The binder covers a largely nonpolar surface on a GntR family transcriptional regulator from Eubacteriales. Leucine, isoleucine and proline side chains from the target's helices and loops form the middle of this patch, and glutamates, glutamines and lysines line its rim.

Target sequence: MFSIDFRNPKPIYEQLSDSIEKLAIKGILKPDEQLPSVRQLAMELSINPNTIQRAYTALESKGITYSVKGRGSFICPNCKDAINNRLENIKNEIQKLVYEARDIGATDDLISSWIK

The starting design is a helical minibinder of 77 residues, which lays its second helix across the patch and reaches the rim with its third.

Starting sequence: SSEEEEAEELRAFIRRLIKEAAEAAEKLSPKFKQARVAAAIFAELIESQIKSSNLETLKKQASSVYRKYEKLKRLNQ

A model of the two together, with the target as the first chain:
């Protein structure tokens, strides 16, 4: 049964990649834990296997997973560096937005109030 | 609007079902390890999508989540 919202502007493979990344960051998927096979996950999600493969490839390029030929994909045992790099990029984007907000008149107090 | 209110109630229902499915998946025997991981991935994907789904899509997602939950319960039997 297809349950994916077509109207989401983000490609399905990217949504899937982001979801698995979030699970790894939260610790719900543990280091060295094996992801389902492409075939199994495609069947469970009712998504084209090529889309699953594309998501797995994206995860590997981000340093979230590693692959073992003939065995499948696994959560990286130490993805701390990949997570730290992603956090650094997020920090830079936040700083750009803060500069933009100040440029149009936001006070430091106002900007600080947006963060809980 | 009434439609927007119904959608938000359906989102809350879906989130509750996802929580119950996660609890059921935690009880699965080790031989169903891939099913547990697939269920976690399914739940996270649906969570991210329901924020922007319209009412028609939410009804389909609710049905899909309910079927996955029932399947997980059967694997525990």

Each step makes substitutions in the template, meaning the best design so far. All structures and binding effects described here are computed, and would have to be confirmed by experiment.

## Step 1: Q49D/K68Y

Binder Gln49, on helix 2, hydrogen-bonds to target Gln15, while Lys68, on helix 3, engages target Glu44 through a salt bridge and a hydrogen bond to its backbone. Replacing both is predicted to be deleterious, and the starting design remains the template. Asp49 bonds instead to the backbone of target Asp5, and Tyr68 hydrogen-bonds to target Glu44 but cannot pair with its charge. New contacts with the target's N-terminus apparently fail to compensate.

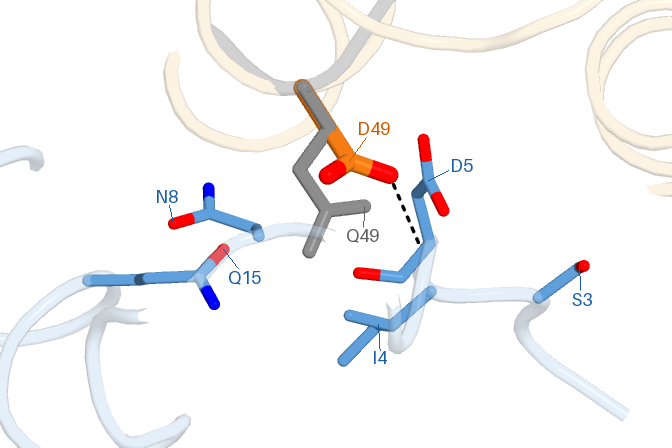
Q49D near target Asp5 and Gln15, with the old side chain in gray, the new one in orange and target residues in blue. These views use one predicted model apiece and draw its polar contacts as dashes; the discussion ignores those that don't recur across predictions.

## Step 2: A40L/F42H

On helix 2, binder Ala40 only grazes target Leu23, and Phe42 rests against target Leu45. The variant is predicted to bind more tightly and becomes the template. Leu40 reaches target Ile28, and His42 keeps the contact that phenylalanine made. Elsewhere, binder Arg36 gains a hydrogen bond to the backbone of target Ile28, while Ile41 parts from target Leu23. Better engagement of the loop around Ile28 may explain the gain, though neither substitution can be credited separately.

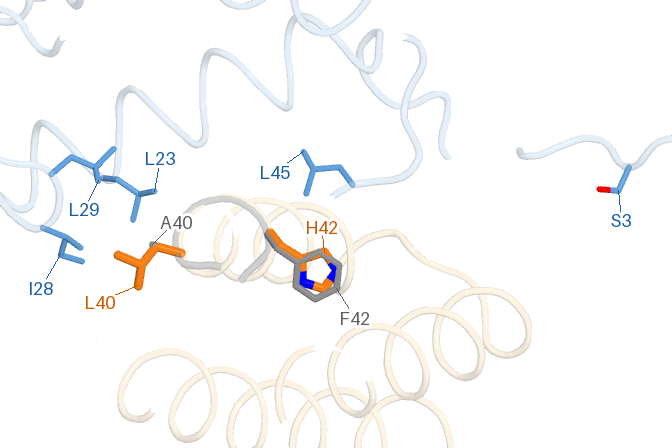
A40L and F42H with target Leu23, Ile28, Leu29 and Leu45.

## Step 3: E44W/Q49F

Binder Glu44, on helix 2, lies against target Ser19, Lys22 and Leu23 and forms a salt bridge with target Lys26; Gln49 bonds to target Gln15. With aromatic rings at both positions, the design is far inferior by the score. Its placement on the target is too uncertain for new contacts to be described. The bulky rings may simply not fit against this partly polar target helix.

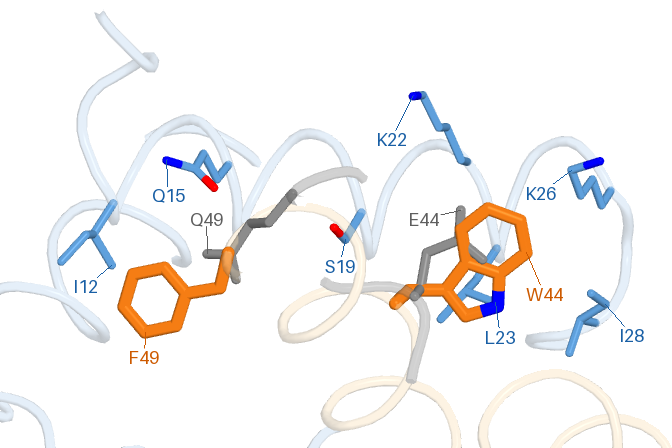
E44W and Q49F with target Gln15, Ser19, Lys22, Leu23 and Lys26.

## Step 4: Q34R/K51M

Early in helix 2, binder Gln34 touches target Pro36 and Gln40, whereas Lys51, at the far end, has no lasting partner. The pair of substitutions is predicted to be neutral and is not carried forward. Arg34 retains only the Gln40 contact, Met51 stays free of the target, and binder Val37 picks up target Glu33. These peripheral changes seem to matter little, or to cancel.

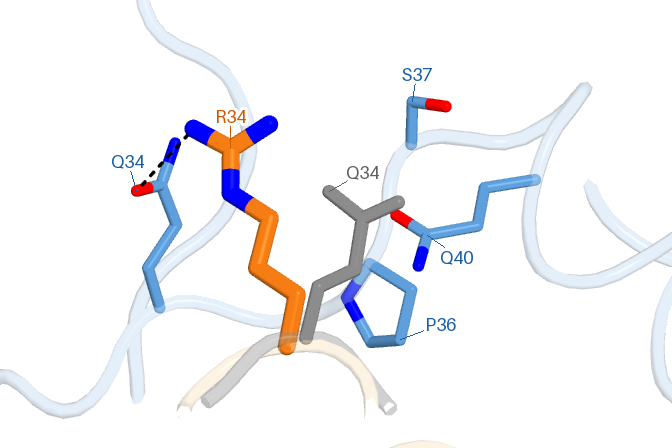
Q34R beside target Pro36, Ser37 and Gln40.

## Step 5: E44N/S52E

Binder Glu44 spans the target helix from Ser19 to Lys26, and Ser52 brushes target Arg7. Changing them is predicted to destabilize the complex severely. Asn44 hydrogen-bonds to the side chain and backbone of target Ser19 and still touches Leu23, but the salt bridge is gone; Glu52 finds no partner. Asparagine is a poor helix former, so the new bonds may come at the expense of helix 2, although Glu52 could share the blame.

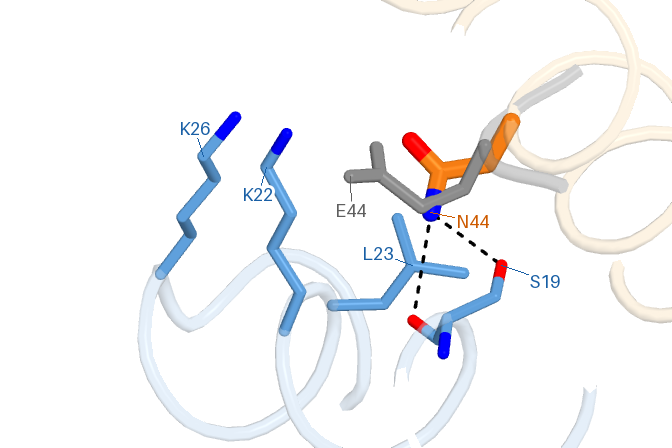
E44N opposite target Ser19, Lys22, Leu23 and Lys26.

## Step 6: E26N/K51A

Binder Glu26, on helix 1, makes glancing contact with target Ile28, and Lys51 lies outside the interface. Predicted binding is essentially unchanged, so the template stands. Neither new residue engages the target. Binder Leu40 also loses its contact with target Ile28 at no evident cost, which suggests that this contact alone does not account for step 2.

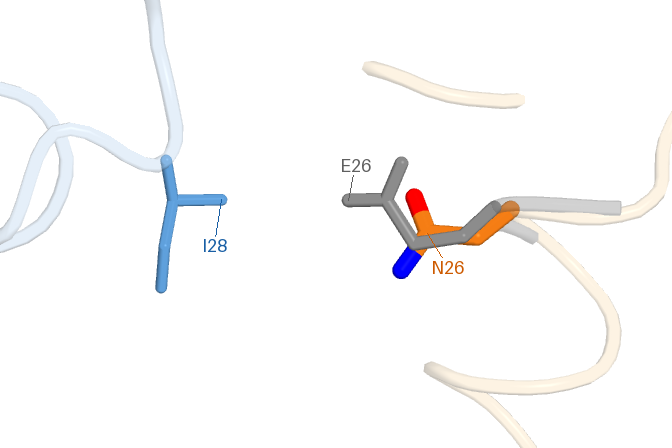
E26N near target Ile28.

## Step 7: L40A/L45Y

Binder Leu40 sits against target Ile28, and binder Leu45, further along helix 2, against target Gln15. This variant is predicted to bind more weakly. Ala40 only skims the target, while Tyr45 reaches target Leu16, Leu45 and Ile47. Meanwhile binder Gln34 leaves target Pro36, and Ala38 and Lys68 give up contacts with target Glu44. The large ring may find nonpolar partners only by shifting the helix, but its effect cannot be separated from the loss of Leu40.

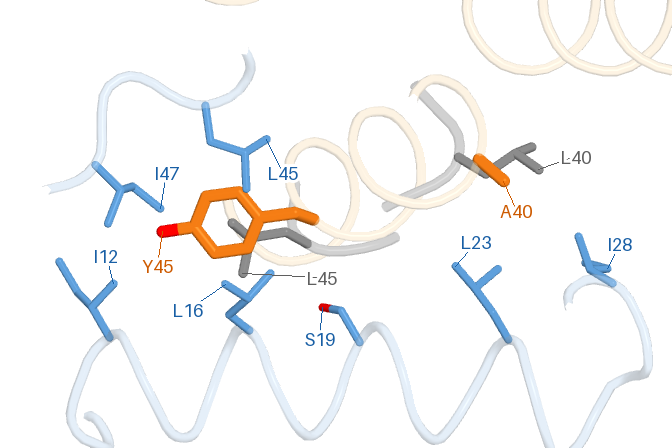
L45Y and L40A among target Leu16, Leu23, Ile28, Leu45 and Ile47.

## Step 8: R11P/N54D

Neither binder Arg11, in helix 1, nor Asn54, in a loop, makes a persistent contact with the target. The substitutions are predicted to be strongly deleterious. The new residues also lie clear of the target, yet binder Arg36 loses its bond to target Ile28 and Lys71 its salt bridge with target Glu44, while Val37 gains target Leu35. Proline lacks the amide hydrogen needed within a helix, so a disturbed fold is the likely cause.

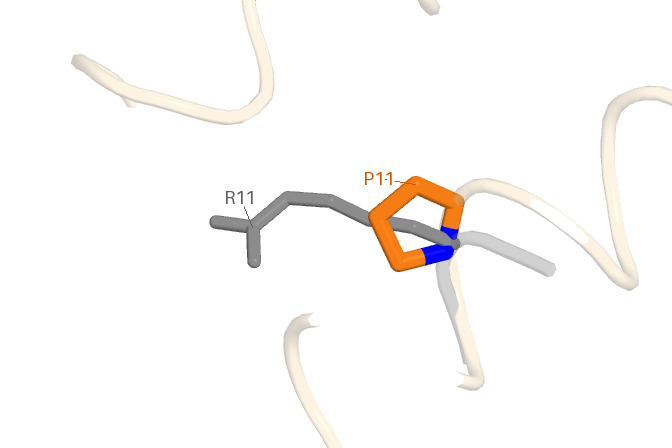
R11P, with the old binder superimposed on the new pose and no target residue near enough to draw.

## Step 9: E44P/K71H

Both original residues form salt bridges, binder Glu44 with target Lys26 and binder Lys71 with target Glu44. Much weaker binding is predicted for the variant. Pro44 still touches target Ser19 and Leu23, but His71 is disengaged, and binder Lys68 loses its salt bridge as well. A proline in the middle of the main binding helix probably compounds the loss of charge pairing.

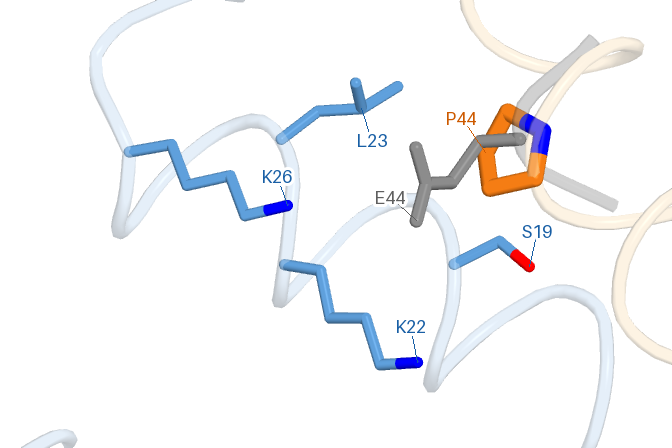
E44P facing target Ser19, Lys22, Leu23 and Lys26.

## Step 10: S53T/K71A

Binder Ser53 occupies a loop outside the interface, and Lys71 extends from helix 3 to target Glu44. The resulting design is inferior by the score. Neither Thr53 nor Ala71 holds on to the target, and the other contacts persist. The missing salt bridge is the simplest explanation, implying that positive charge is useful beside this acidic part of the rim.

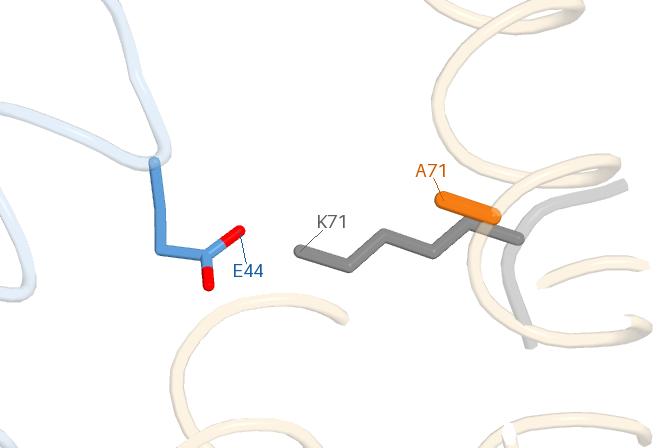
K71A near target Glu44.

## Step 11: Q34P/K71S

Binder Gln34 lies against target Pro36 and Gln40, while Lys71 pairs with target Glu44. Their replacement is predicted to destabilize the complex. Pro34 keeps only the Gln40 contact, and Ser71 has no partner. The outcome resembles that of step 10, so losing the lysine may be enough to explain it; proline is often better tolerated near the start of a helix than in its middle.

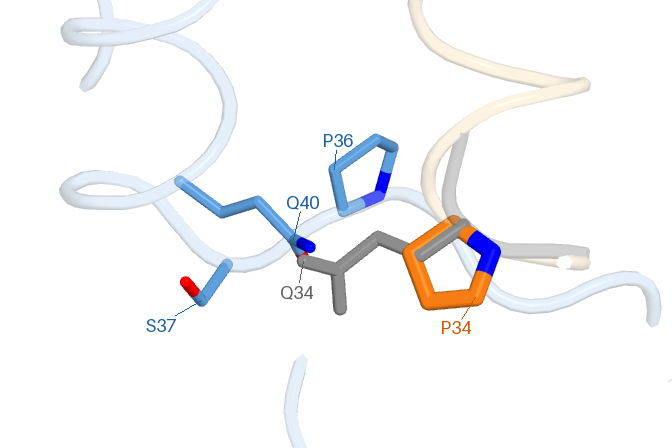
Q34P beside target Pro36, Ser37 and Gln40.

## Step 12: R11A/Q49R

Binder Arg11 does not engage the target, and Gln49 hydrogen-bonds to target Gln15. The prediction is for weaker binding. Arg49 preserves that bond and Ala11 remains outside the interface, so the contacts do not explain the decline.

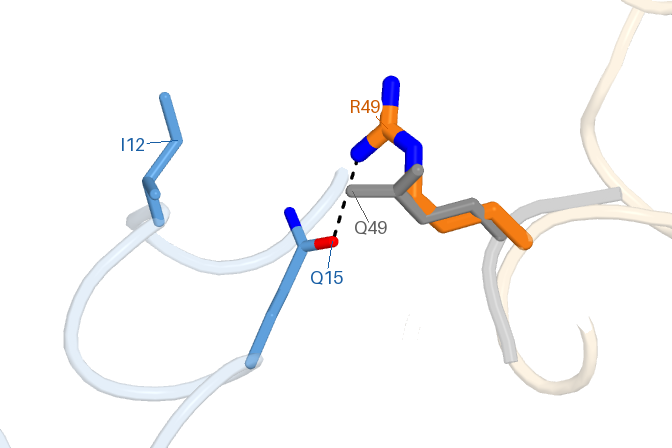
Q49R with target Ile12 and Gln15.

## Step 13: R36T/E44A

Binder Arg36 grips a target loop through a salt bridge with Glu33 and a hydrogen bond to the Ile28 backbone. Binder Glu44 lies along target Ser19, Lys22 and Leu23 and pairs with Lys26. Shortening both side chains is predicted to be deleterious.

Thr36 releases the loop, and Ala44 touches only target Leu23. Binder Val37 loses target Leu29, and helix 3 loosens its hold on target Glu44. New contacts from binder Ile18, Glu26 and Gln34 evidently do not make up the difference. Threonine lacks the reach and charge to anchor the loop, though this step alone cannot apportion the loss.

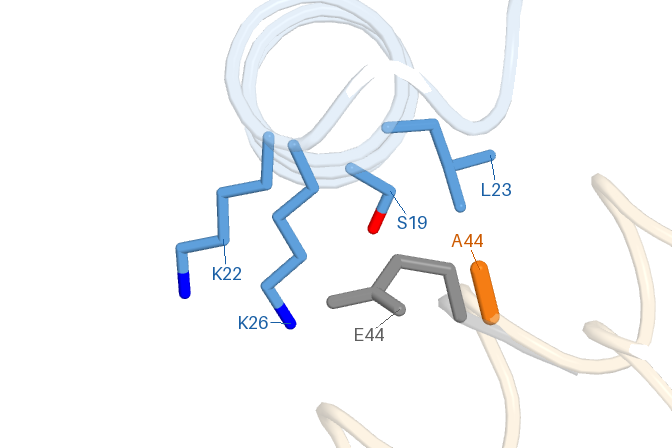
E44A opposite target Ser19, Lys22, Leu23 and Lys26.

## Step 14: L45Q/K51D

Binder Leu45 rests on target Gln15, and Lys51 has no regular contact. By the score, this variant is markedly inferior. Gln45 hydrogen-bonds to target Gln15 and Ser19, and Asp51 stays unpartnered. Despite some gains elsewhere, binder Arg36, Gln49 and Lys68 all lose hydrogen bonds to the target. Position 45 borders nonpolar target residues, including Leu16 and Ile47, where stripping water from an amide may cost more than its new bonds return. Asp51 may also weaken the helix.

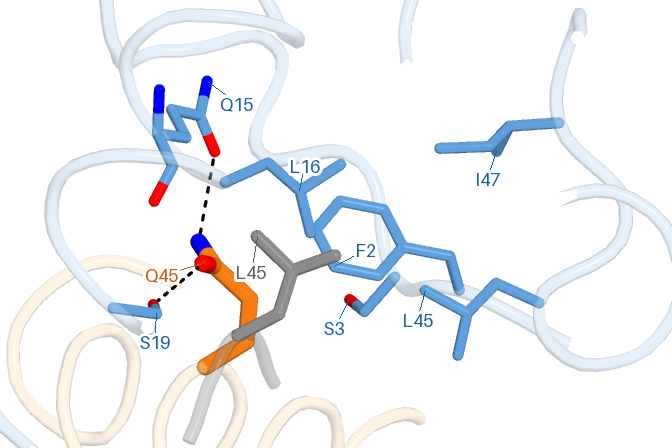
L45Q among target Gln15, Leu16, Ser19, Leu45 and Ile47.

## Step 15: E44D/L45R

These binder neighbours face the same target helix, Glu44 covering Ser19, Lys22, Leu23 and Lys26, and Leu45 covering Gln15. The double substitution is predicted to destabilize the complex greatly. Asp44 bonds to target Ser19 and pairs with Lys22 in place of Lys26, but loses Leu23; Arg45 hydrogen-bonds to target Gln15. Polar bonds again appear to be a poor exchange for nonpolar packing, and aspartate, like asparagine, is ill suited to a helix.

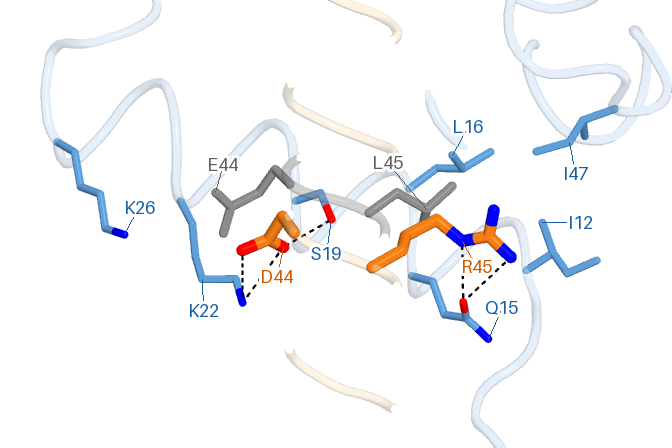
E44D and L45R with target Gln15, Leu16, Ser19, Lys22 and Lys26.

## Step 16: A38L/E44A

Binder Ala38 touches only target Glu44, while the binder's own Glu44 meets target Ser19, Lys22, Leu23 and Lys26. This combination is predicted to be beneficial, and it becomes the template. Leu38 extends over target Pro36 and Leu41 as well as Glu44, and Ala44 retains target Leu23. Binder Val37 and Lys68 gain packing, although Lys71 loses its salt bridge and Arg36 approaches the like charge of target Lys30.

Because E44A also appears in the inferior variant of step 13, the added nonpolar burial by Leu38 is the likelier source of the gain, but neither substitution is tested alone. Alanine probably serves at position 44 because it is compact and favors a helix.

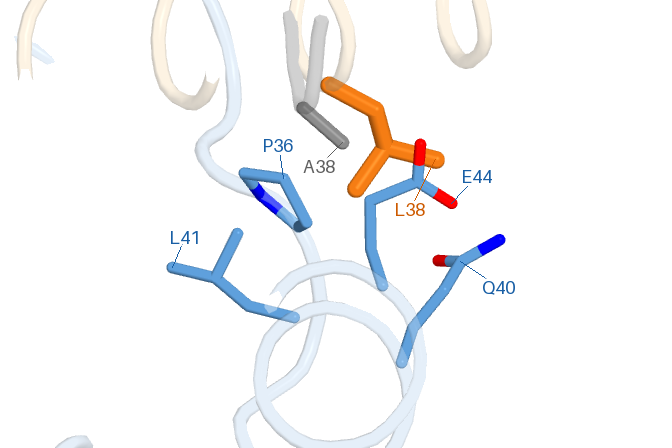
A38L against target Pro36, Gln40, Leu41 and Glu44.

## Step 17: I41L/K68N

Binder Ile41 sits at the centre of the patch, against target Ile20, Pro36 and Leu41, and Lys68 holds both the side chain and the backbone of target Glu44. The variant is predicted to bind far more weakly than the new template. Leu41 in the binder keeps the partners that isoleucine had, whereas Asn68 loses hold of the target. Removing the remaining anchor of helix 3 is a plausible cause, though leucine's different branching could also impair the central fit.

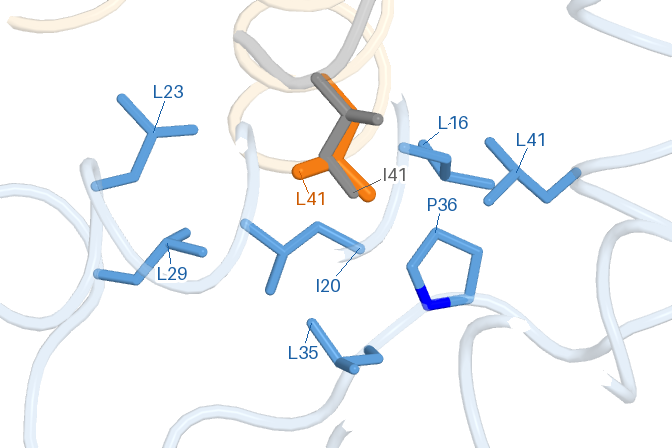
I41L surrounded by target Ile20, Leu23, Pro36 and Leu41.

## The final design and its site

The best design overall is that of step 16, which carries A38L/A40L/F42H/E44A. It is far superior to the starting design by the score, and its interface is modelled with confidence.

Final sequence: SSEEEEAEELRAFIRRLIKEAAEAAEKLSPKFKQARVLALIHAALIESQIKSSNLETLKKQASSVYRKYEKLKRLNQ

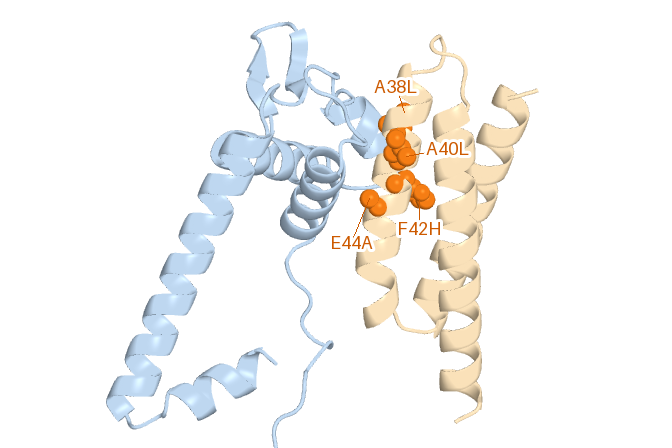
The final complex, with the target in pale blue, the binder in pale orange and the side chains that differ from the start as orange spheres.

The predictions favor an unbroken helix that presents aliphatic side chains to the middle of the patch. Binder Val37, Leu38 and Ile41 together cover target Ile20, Leu29, Pro36 and Leu41, and binder Leu45 lies on target Gln15 and Leu16. At the flanks, Leu40 and His42, favored as a pair, meet target Ile28 and Leu45. Binder position 44 appears to need a helix-forming residue of modest bulk against target Leu23, and can do without a charge when Leu38 is present.

At the rim, the predictions favor long, complementary polar side chains: binder Arg36 for target Glu33 and the Ile28 backbone, Gln49 for target Gln15, and lysine on helix 3 for target Glu44. Lys68 fills that last role in the final design, with Lys71 apparently contributing in the earlier template. Binder positions 26, 34 and 51 accept some variation. The changes to avoid, judging from these paired substitutions, are proline within a helix, asparagine, aspartate or tryptophan at position 44, polar or bulky replacements for binder Leu45, and removal of the basic residues that face the target's glutamates.